The target was a bacterial FeS assembly SUF system protein.

Target sequence: MIKESSSENIQTSENTGNGNINTETIKEEVIKVLKTCYDPEIPVDVWELGLIYEIIPATNGDVMIVMTLTSPACPVAGILPGEIEQKVREHPMVKDCKVQLTFDPPWNQNMMSEVARLELGFM

Starting minibinder sequence: SAERARLYIRAIEYIYKNIRRAIRELERGDSGGARRIIRRIRRLIEEIIQLMEELIELLREMAAQ

Predicted starting complex, target first:
């Protein structure tokens, strides 16, 4: 038996927006986007470099990212957060994105993933 | 929306945890120099204040709807 549903008495429930989205799925998709965002001085993406401290998604697709830079004096401090916000907003599951910059704990090389260490020749 | 307001609260909680860690470092003398640790705490408080100001504005917008 093929199951059919009657939809005659309810508005279409199809949302092309961000309602009813699992926050774990949103977080996973945001991580994929972050892996395409690169630090301009170190040729490693911001996720593997350890710059992302928290990703806070909501079921409606709003996202907040808490992140740092490799140095407080980094000349891209005014640019990189905005570029990340823009790129994450471009994902279909994301309604809006805000990046909160923080410098504590200070970033250090031990925050890099094993992949990043290999790319930079630590191993 | 209430969901967006919750994001601000969670970011504030994250930063507050870092303040607590910095205070424990100050009490132990684990890092070089109390002055440096106090500057870290002050910066973290400033980050929380900024988030709270944005949250207050969001709540005002929600109430005006």
């Amino acid at each position: 038996m093929i199951k059919e549903s009657s939809s005659e008495n309810i508005q279409t429930s199809e949302n092309t927006g961000n309602g009813n989205i699992n926050t774990e799925t949103i977080k996973e998709e945001v991580i994929k986007v972050l892996k395409t965002c690169y630090d301009p001085e170190i040729p490693v993406d911001v996720w593997e470099l350890g710059l992302i401290y928290e990703i806070i998604p909501a079921t409606n697709g709003d996202v907040m990212i808490v992140m740092t830079l490799t140095s407080p004096a980094c000349p891209v401090a005014g640019i990189l957060p905005g570029e990340i916000e823009q790129k994450v907003r471009e994902h279909p599951m994301v309604k809006d994105c805000k990046v909160q910059l923080t410098f504590d704990p200070p970033w250090n090389q031990n925050m890099m993933s094993e992949v990043a260490r290999l790319e930079l020749g630590f191993m | 929306s209430a969901e967006r307001a919750r994001l601000y609260i969670r970011a504030i909680e994250y930063i507050y945890k870092n303040i607590r860690r910095a205070i424990r470092e100050l009490e132990r003398g684990d890092s070089g120099g109390a002055r440096r640790i106090i500057r870290r705490i002050r910066r973290l408080i400033e980050e929380i204040i900024q988030l709270m100001e944005e949250l207050i504005e969001l709540l005002r917008e929600m109430a005006a709807q």

All structures and binding outcomes described here were predicted by computation, and none was measured in an assay.

The first design combined Y8A and I15Y on the binder's first helix. Tyr8 had rested against the target's Met64 and Lys98, while Ile15 had only grazed its Gln100. The pair was predicted to impair binding, so the starting sequence remained the current lead. No reliable bound arrangement emerged. Losing the ring over Met64 was a plausible cause, though the added bulk at position 15 may also have mattered.

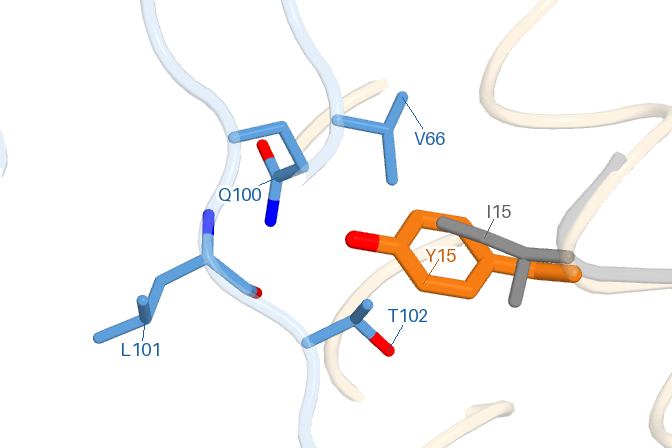
I15Y overlaid on the earlier pose near target Val66, Gln100 and Thr102, with the old side chain gray, the new one orange and target residues blue. Dashes in these pictures mark polar contacts in a single prediction; some don't hold up in repeat predictions, and the text doesn't count them.

R4Y replaced a first-helix arginine that formed salt bridges with the target's Asp62 and Asp96. This design underperformed the current lead in silico and could not be placed with confidence. A neutral tyrosine presumably made a poor partner for two carboxylates.

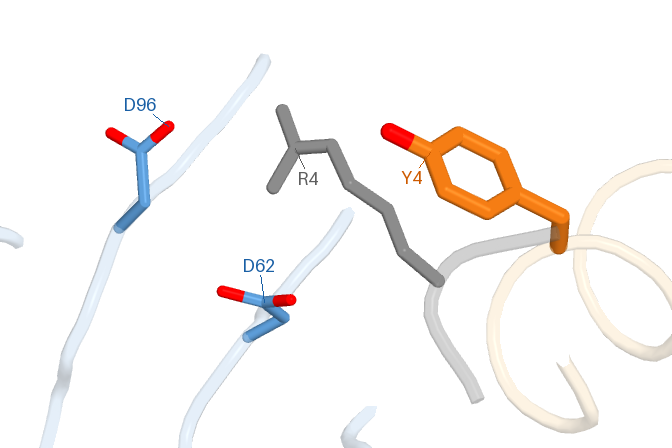
R4Y overlaid on the earlier pose, beside target Asp62 and Asp96.

On the second helix, L44S changed a leucine that lay against the target's loop residue Asp104. Predicted binding was greatly improved, and this design became the current lead. Ser44 only brushed Asp104, while the binder's Asn18 now packed against that aspartate and its Glu3 lost a hydrogen bond to the backbone of target Asn60. The leucine had probably crowded a charged group that was better accommodated beside a small, polar side chain.

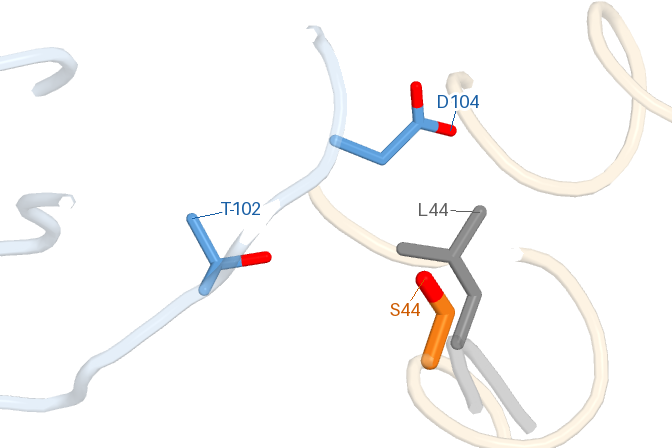
L44S with target Thr102 and Asp104.

With Ser44 carried forward, the next design added S1L and Y8S. The N-terminal Ser1 had lightly touched target Asn60 and Asp62, and Tyr8 had covered target Met64 and Lys98. The result was far inferior to the current lead by the score, with no dependable model of the complex. Both designs that shortened Tyr8 had fared poorly, suggesting that its ring mattered, although neither changed it alone.

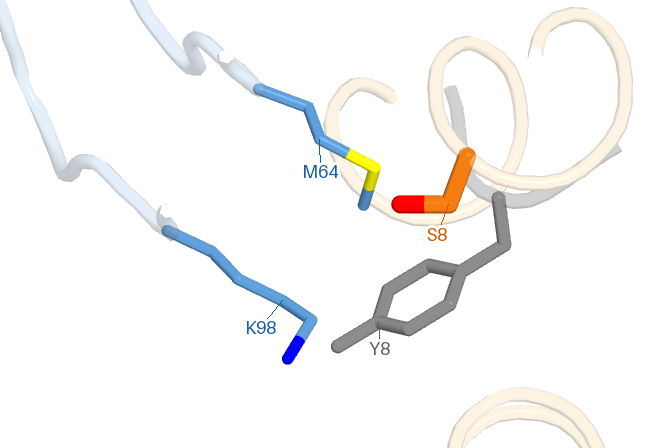
Y8S superimposed on the earlier pose, with target Met64 and Lys98.

Y14N and E54L altered both helices. The binder's Tyr14 had lain against the target's strand residues Tyr53, Glu54 and Val66, and the binder's own Glu54 had formed a salt bridge with target Lys98. Predicted binding was sharply reduced, and the binder's position was uncertain. The design gave up both a broad aromatic surface and a charge pair, and either loss could have been responsible.

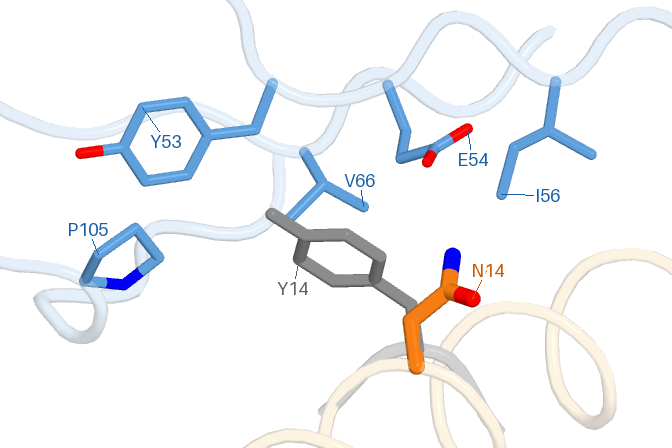
Y14N laid onto the earlier pose, near target Tyr53, Glu54 and Val66.

R20E and R39A replaced an arginine on each helix, neither in steady contact with the target. The design badly underperformed the current lead in silico. Glu20 and Ala39 made no lasting contacts either, so the interface offered no explanation. One possibility was that a less positive binder suited this acidic site less well.

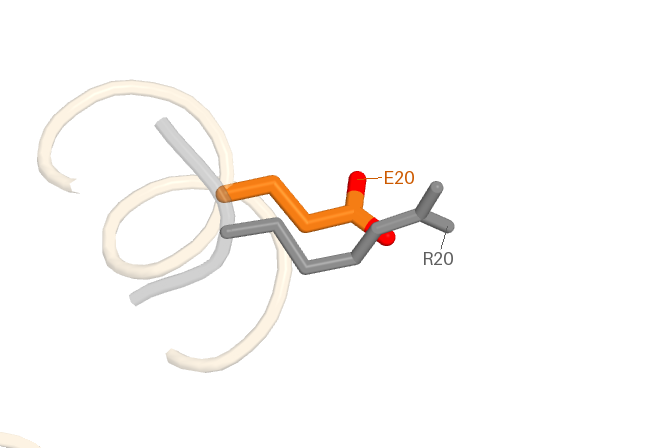
R20E, with no target residue near enough to be drawn.

Next came N18Y with L51R. Asn18 had packed against target Asp104 and hydrogen-bonded to its backbone, while Leu51, on the second helix, had leaned on target Gln100. Together the replacements were predicted to impair binding severely, and no trustworthy pose was found. Tyrosine may have been too large to keep the backbone bond, or arginine may have fitted poorly where leucine had packed.

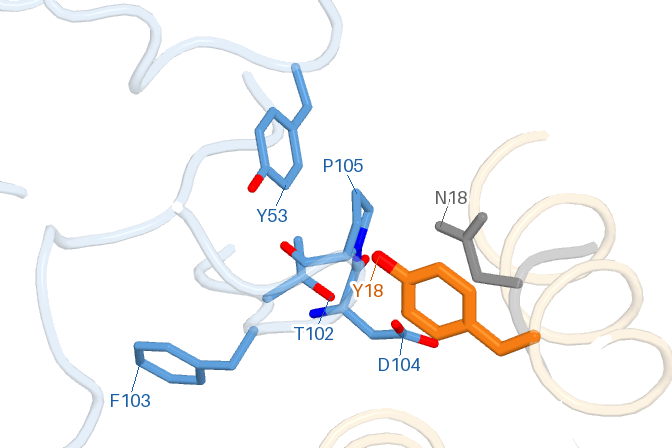
N18Y overlaid on the earlier pose, with target Tyr53 and the loop from Thr102 to Pro105.

S1V and Q50K changed the terminal serine that skimmed target Asn60 and Asp62, and a second-helix glutamine with no regular target partner. By the score, this design was far inferior to the current lead. Neither new side chain engaged the target consistently, and the binder's Glu3 regained its hydrogen bond to the backbone of target Asn60. These small shifts did not account for the outcome.

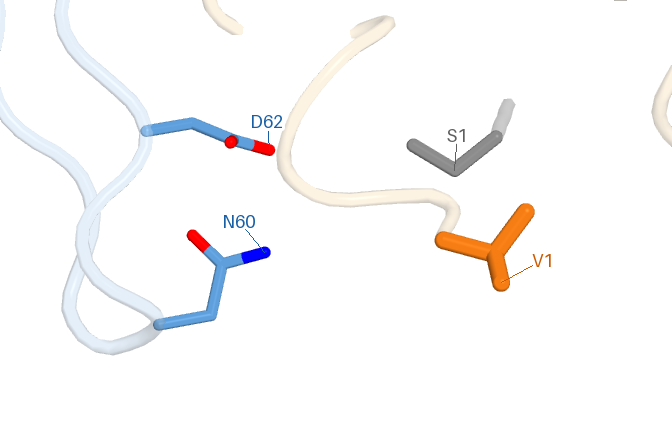
S1V beside target Asn60 and Asp62.

R43Y and E47D lay a turn apart on the second helix. Arg43 had rested on target Phe103, and Glu47 had both packed against and hydrogen-bonded to target Thr102. Predicted binding was greatly reduced. Tyr43 found no stable contact, and Asp47 kept the hydrogen bond but lost the packing. Long, flexible side chains seemed better able to reach this loop, though the two effects could not be separated.

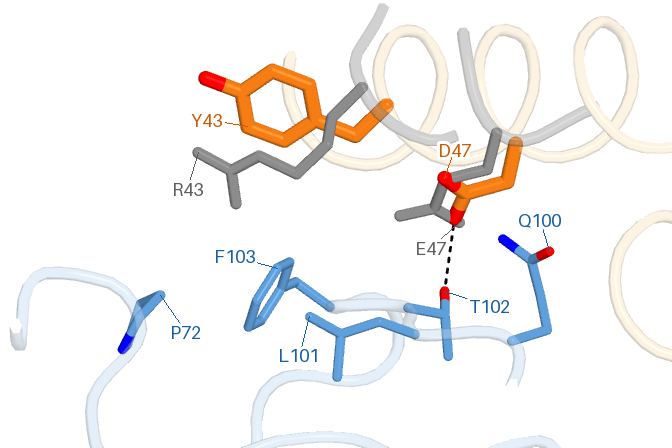
E47D and R43Y with target Pro72, Thr102 and Phe103.

A11T enlarged a first-helix alanine that sat just within reach of target Ile56, Met64 and Val66. This single replacement was predicted to impair binding heavily, and it left the binder without a well-defined placement. There was probably little room for a branched, polar side chain against these hydrophobic residues, and threonine's weaker preference for helices may have added to the cost.

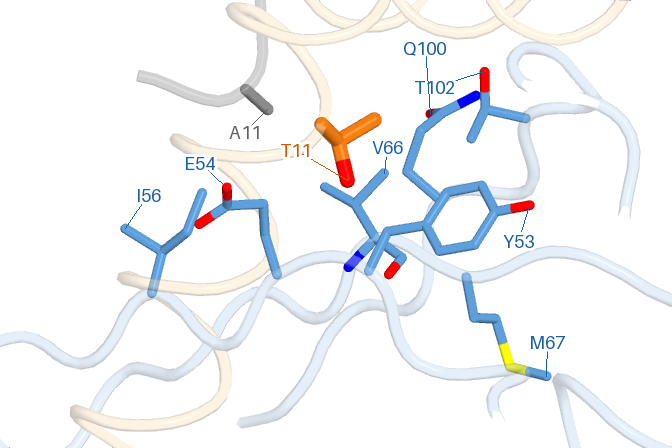
A11T superimposed on the earlier pose, near target Ile56, Val66 and Gln100.

Another design paired R4K with A11S. Arg4 had packed against target Asp62 and formed salt bridges with both it and Asp96, while Ala11 had faced the hydrophobic patch around target Met64. The design underperformed in silico by a wide margin and gave no convincing complex. Serine's hydroxyl may have been unwelcome in that patch, and lysine may have been less able to span both aspartates.

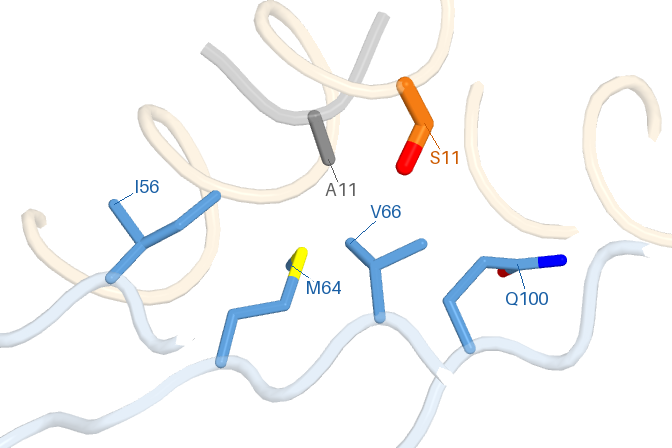
A11S laid onto the earlier pose, with target Ile56, Met64, Val66 and Gln100.

L7I was tried with Q50R. Leu7, on the first helix, had nestled among target Ile56, Ala58, Asp62, Val63 and Met64, whereas Gln50 had no steady partner. Predicted binding was much reduced, and the pose was unresolved. Isoleucine is as hydrophobic as leucine but branches nearer the backbone, so shape may have mattered here, although an effect of Arg50 could not be excluded.

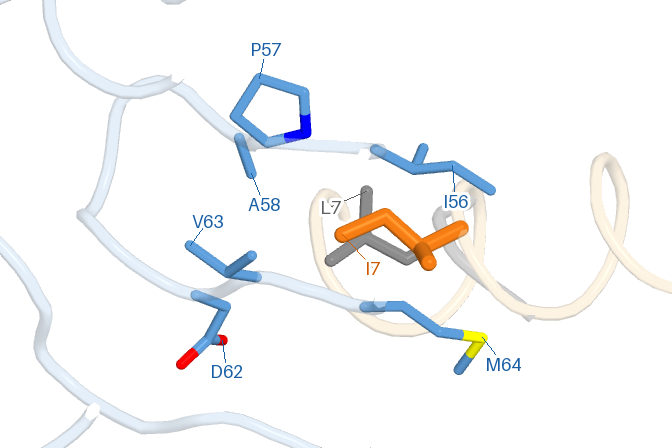
L7I overlaid on the earlier pose, among target Ile56, Ala58, Asp62, Val63 and Met64.

L7E and L51V changed that same leucine and the one lying against target Gln100. The design was far inferior by the score, and its contacts could not be assigned reliably. Glutamate would have brought a negative charge onto a largely nonpolar surface next to target Asp62, and the shorter valine may have fallen short of Gln100.

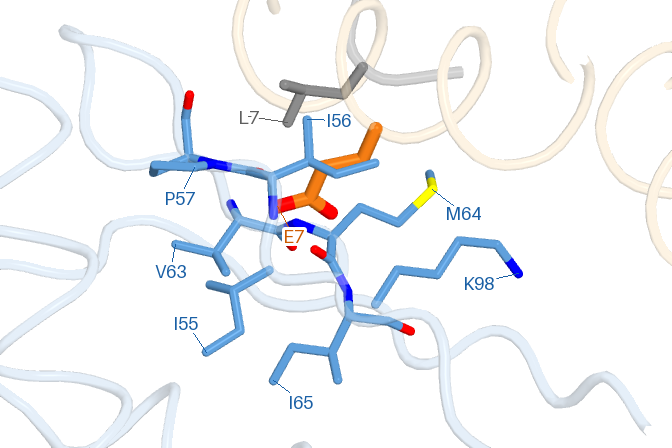
L7E superimposed on the earlier pose, near target Ile56, Val63, Met64 and Lys98.

E47V, made alone, replaced the glutamate that lay along target Thr102 and hydrogen-bonded to it. It was predicted to impair binding greatly, and no secure binding mode remained. A likely reason was that valine had neither the reach nor the polar tip for that interaction.

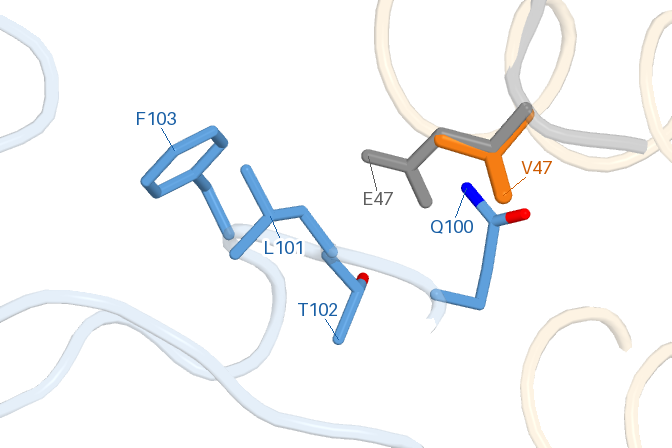
E47V with target Gln100, Leu101, Thr102 and Phe103.

R4K was then tested by itself, at the arginine bridging target Asp62 and Asp96. It markedly underperformed the current lead in silico. Lys4 still packed against Asp62 and paired with Asp96, but the salt bridge to Asp62 was gone. Positive charge alone was apparently insufficient, and arginine's broad guanidinium group seemed better shaped to engage both carboxylates at once.

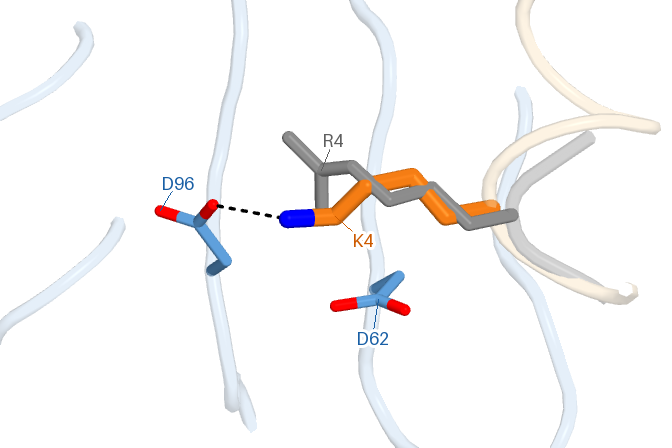
R4K beside target Asp62 and Asp96.

A22L and G33D changed a first-helix alanine that just reached target Asp104 and a second-helix glycine with no consistent target contact. This design was superior by the score and became the current lead. Leu22 packed against Asp104, while Asp33 found no steady target partner. The binder's Ala11 now packed against target Met64 and its Glu47 gained a hydrogen bond to the backbone of target Phe103, though its Asn18 stopped packing against Asp104. Leucine may have seated the binder better, or removing glycine may have steadied the helix, but neither replacement was tested alone.

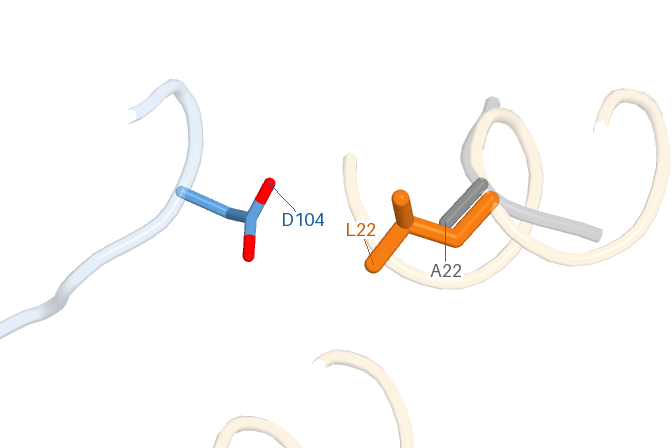
A22L next to target Asp104.

On that background, E47N replaced the glutamate that packed against target Thr102 and hydrogen-bonded to both it and the Phe103 backbone. Predicted binding was steeply reduced, with no credible pose. Shorter and uncharged, asparagine probably could not maintain these interactions, in keeping with the aspartate and valine designs.

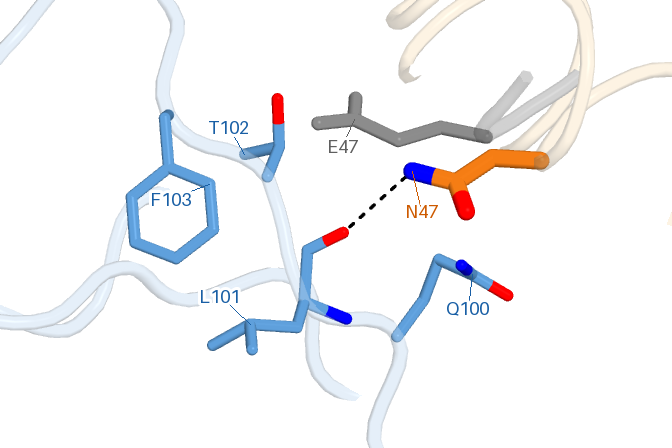
E47N with target Gln100, Leu101, Thr102 and Phe103.

The best design overall carried L44S, A22L and G33D, and it far outperformed the starting sequence in silico, with a confidently predicted interface.

Final sequence: SAERARLYIRAIEYIYKNIRRLIRELERGDSGDARRIIRRIRRSIEEIIQLMEELIELLREMAAQ

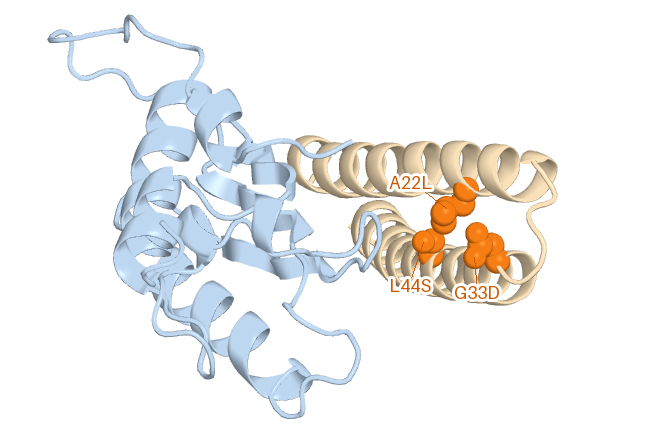
The whole final complex, with the target pale blue, the binder pale orange and the side chains that differ from the start as orange spheres.

Taken together, the predictions favored a first helix fitted closely to the target's strands. The binder's Arg4 engaged target Asp62 and Asp96, and neither lysine nor tyrosine could stand in for it. Leucine at binder position 7 and a small, nonpolar alanine at 11 suited the target's patch around Ile56 and Met64. Aromatic rings at binder positions 8 and 14 covered target Met64 and Lys98, and target Tyr53, Glu54 and Val66, respectively. On the second helix, Leu51 met target Gln100 and Glu54 paired with target Lys98. The evidence for positions 7, 8, 14, 51 and 54 came only from modelled contacts and paired replacements.

Along the target's loop from Thr102 to Pro106, the predictions favored a full-length glutamate at binder position 47 and a small, polar serine at 44. In the final model the binder surrounded target Asp104, with Asn18 bonding to its backbone, Arg21 and Arg40 supplying salt bridges and Leu22 packing alongside, while binder Arg43 lay against target Pro72 and Phe103. The predictions argued against leucine at 44, a shorter side chain at 47 and added bulk or polarity at 11. Less certainly, they disfavored removing the interface tyrosines, putting charge or early branching at position 7, and stripping positive charge from the binder's surface.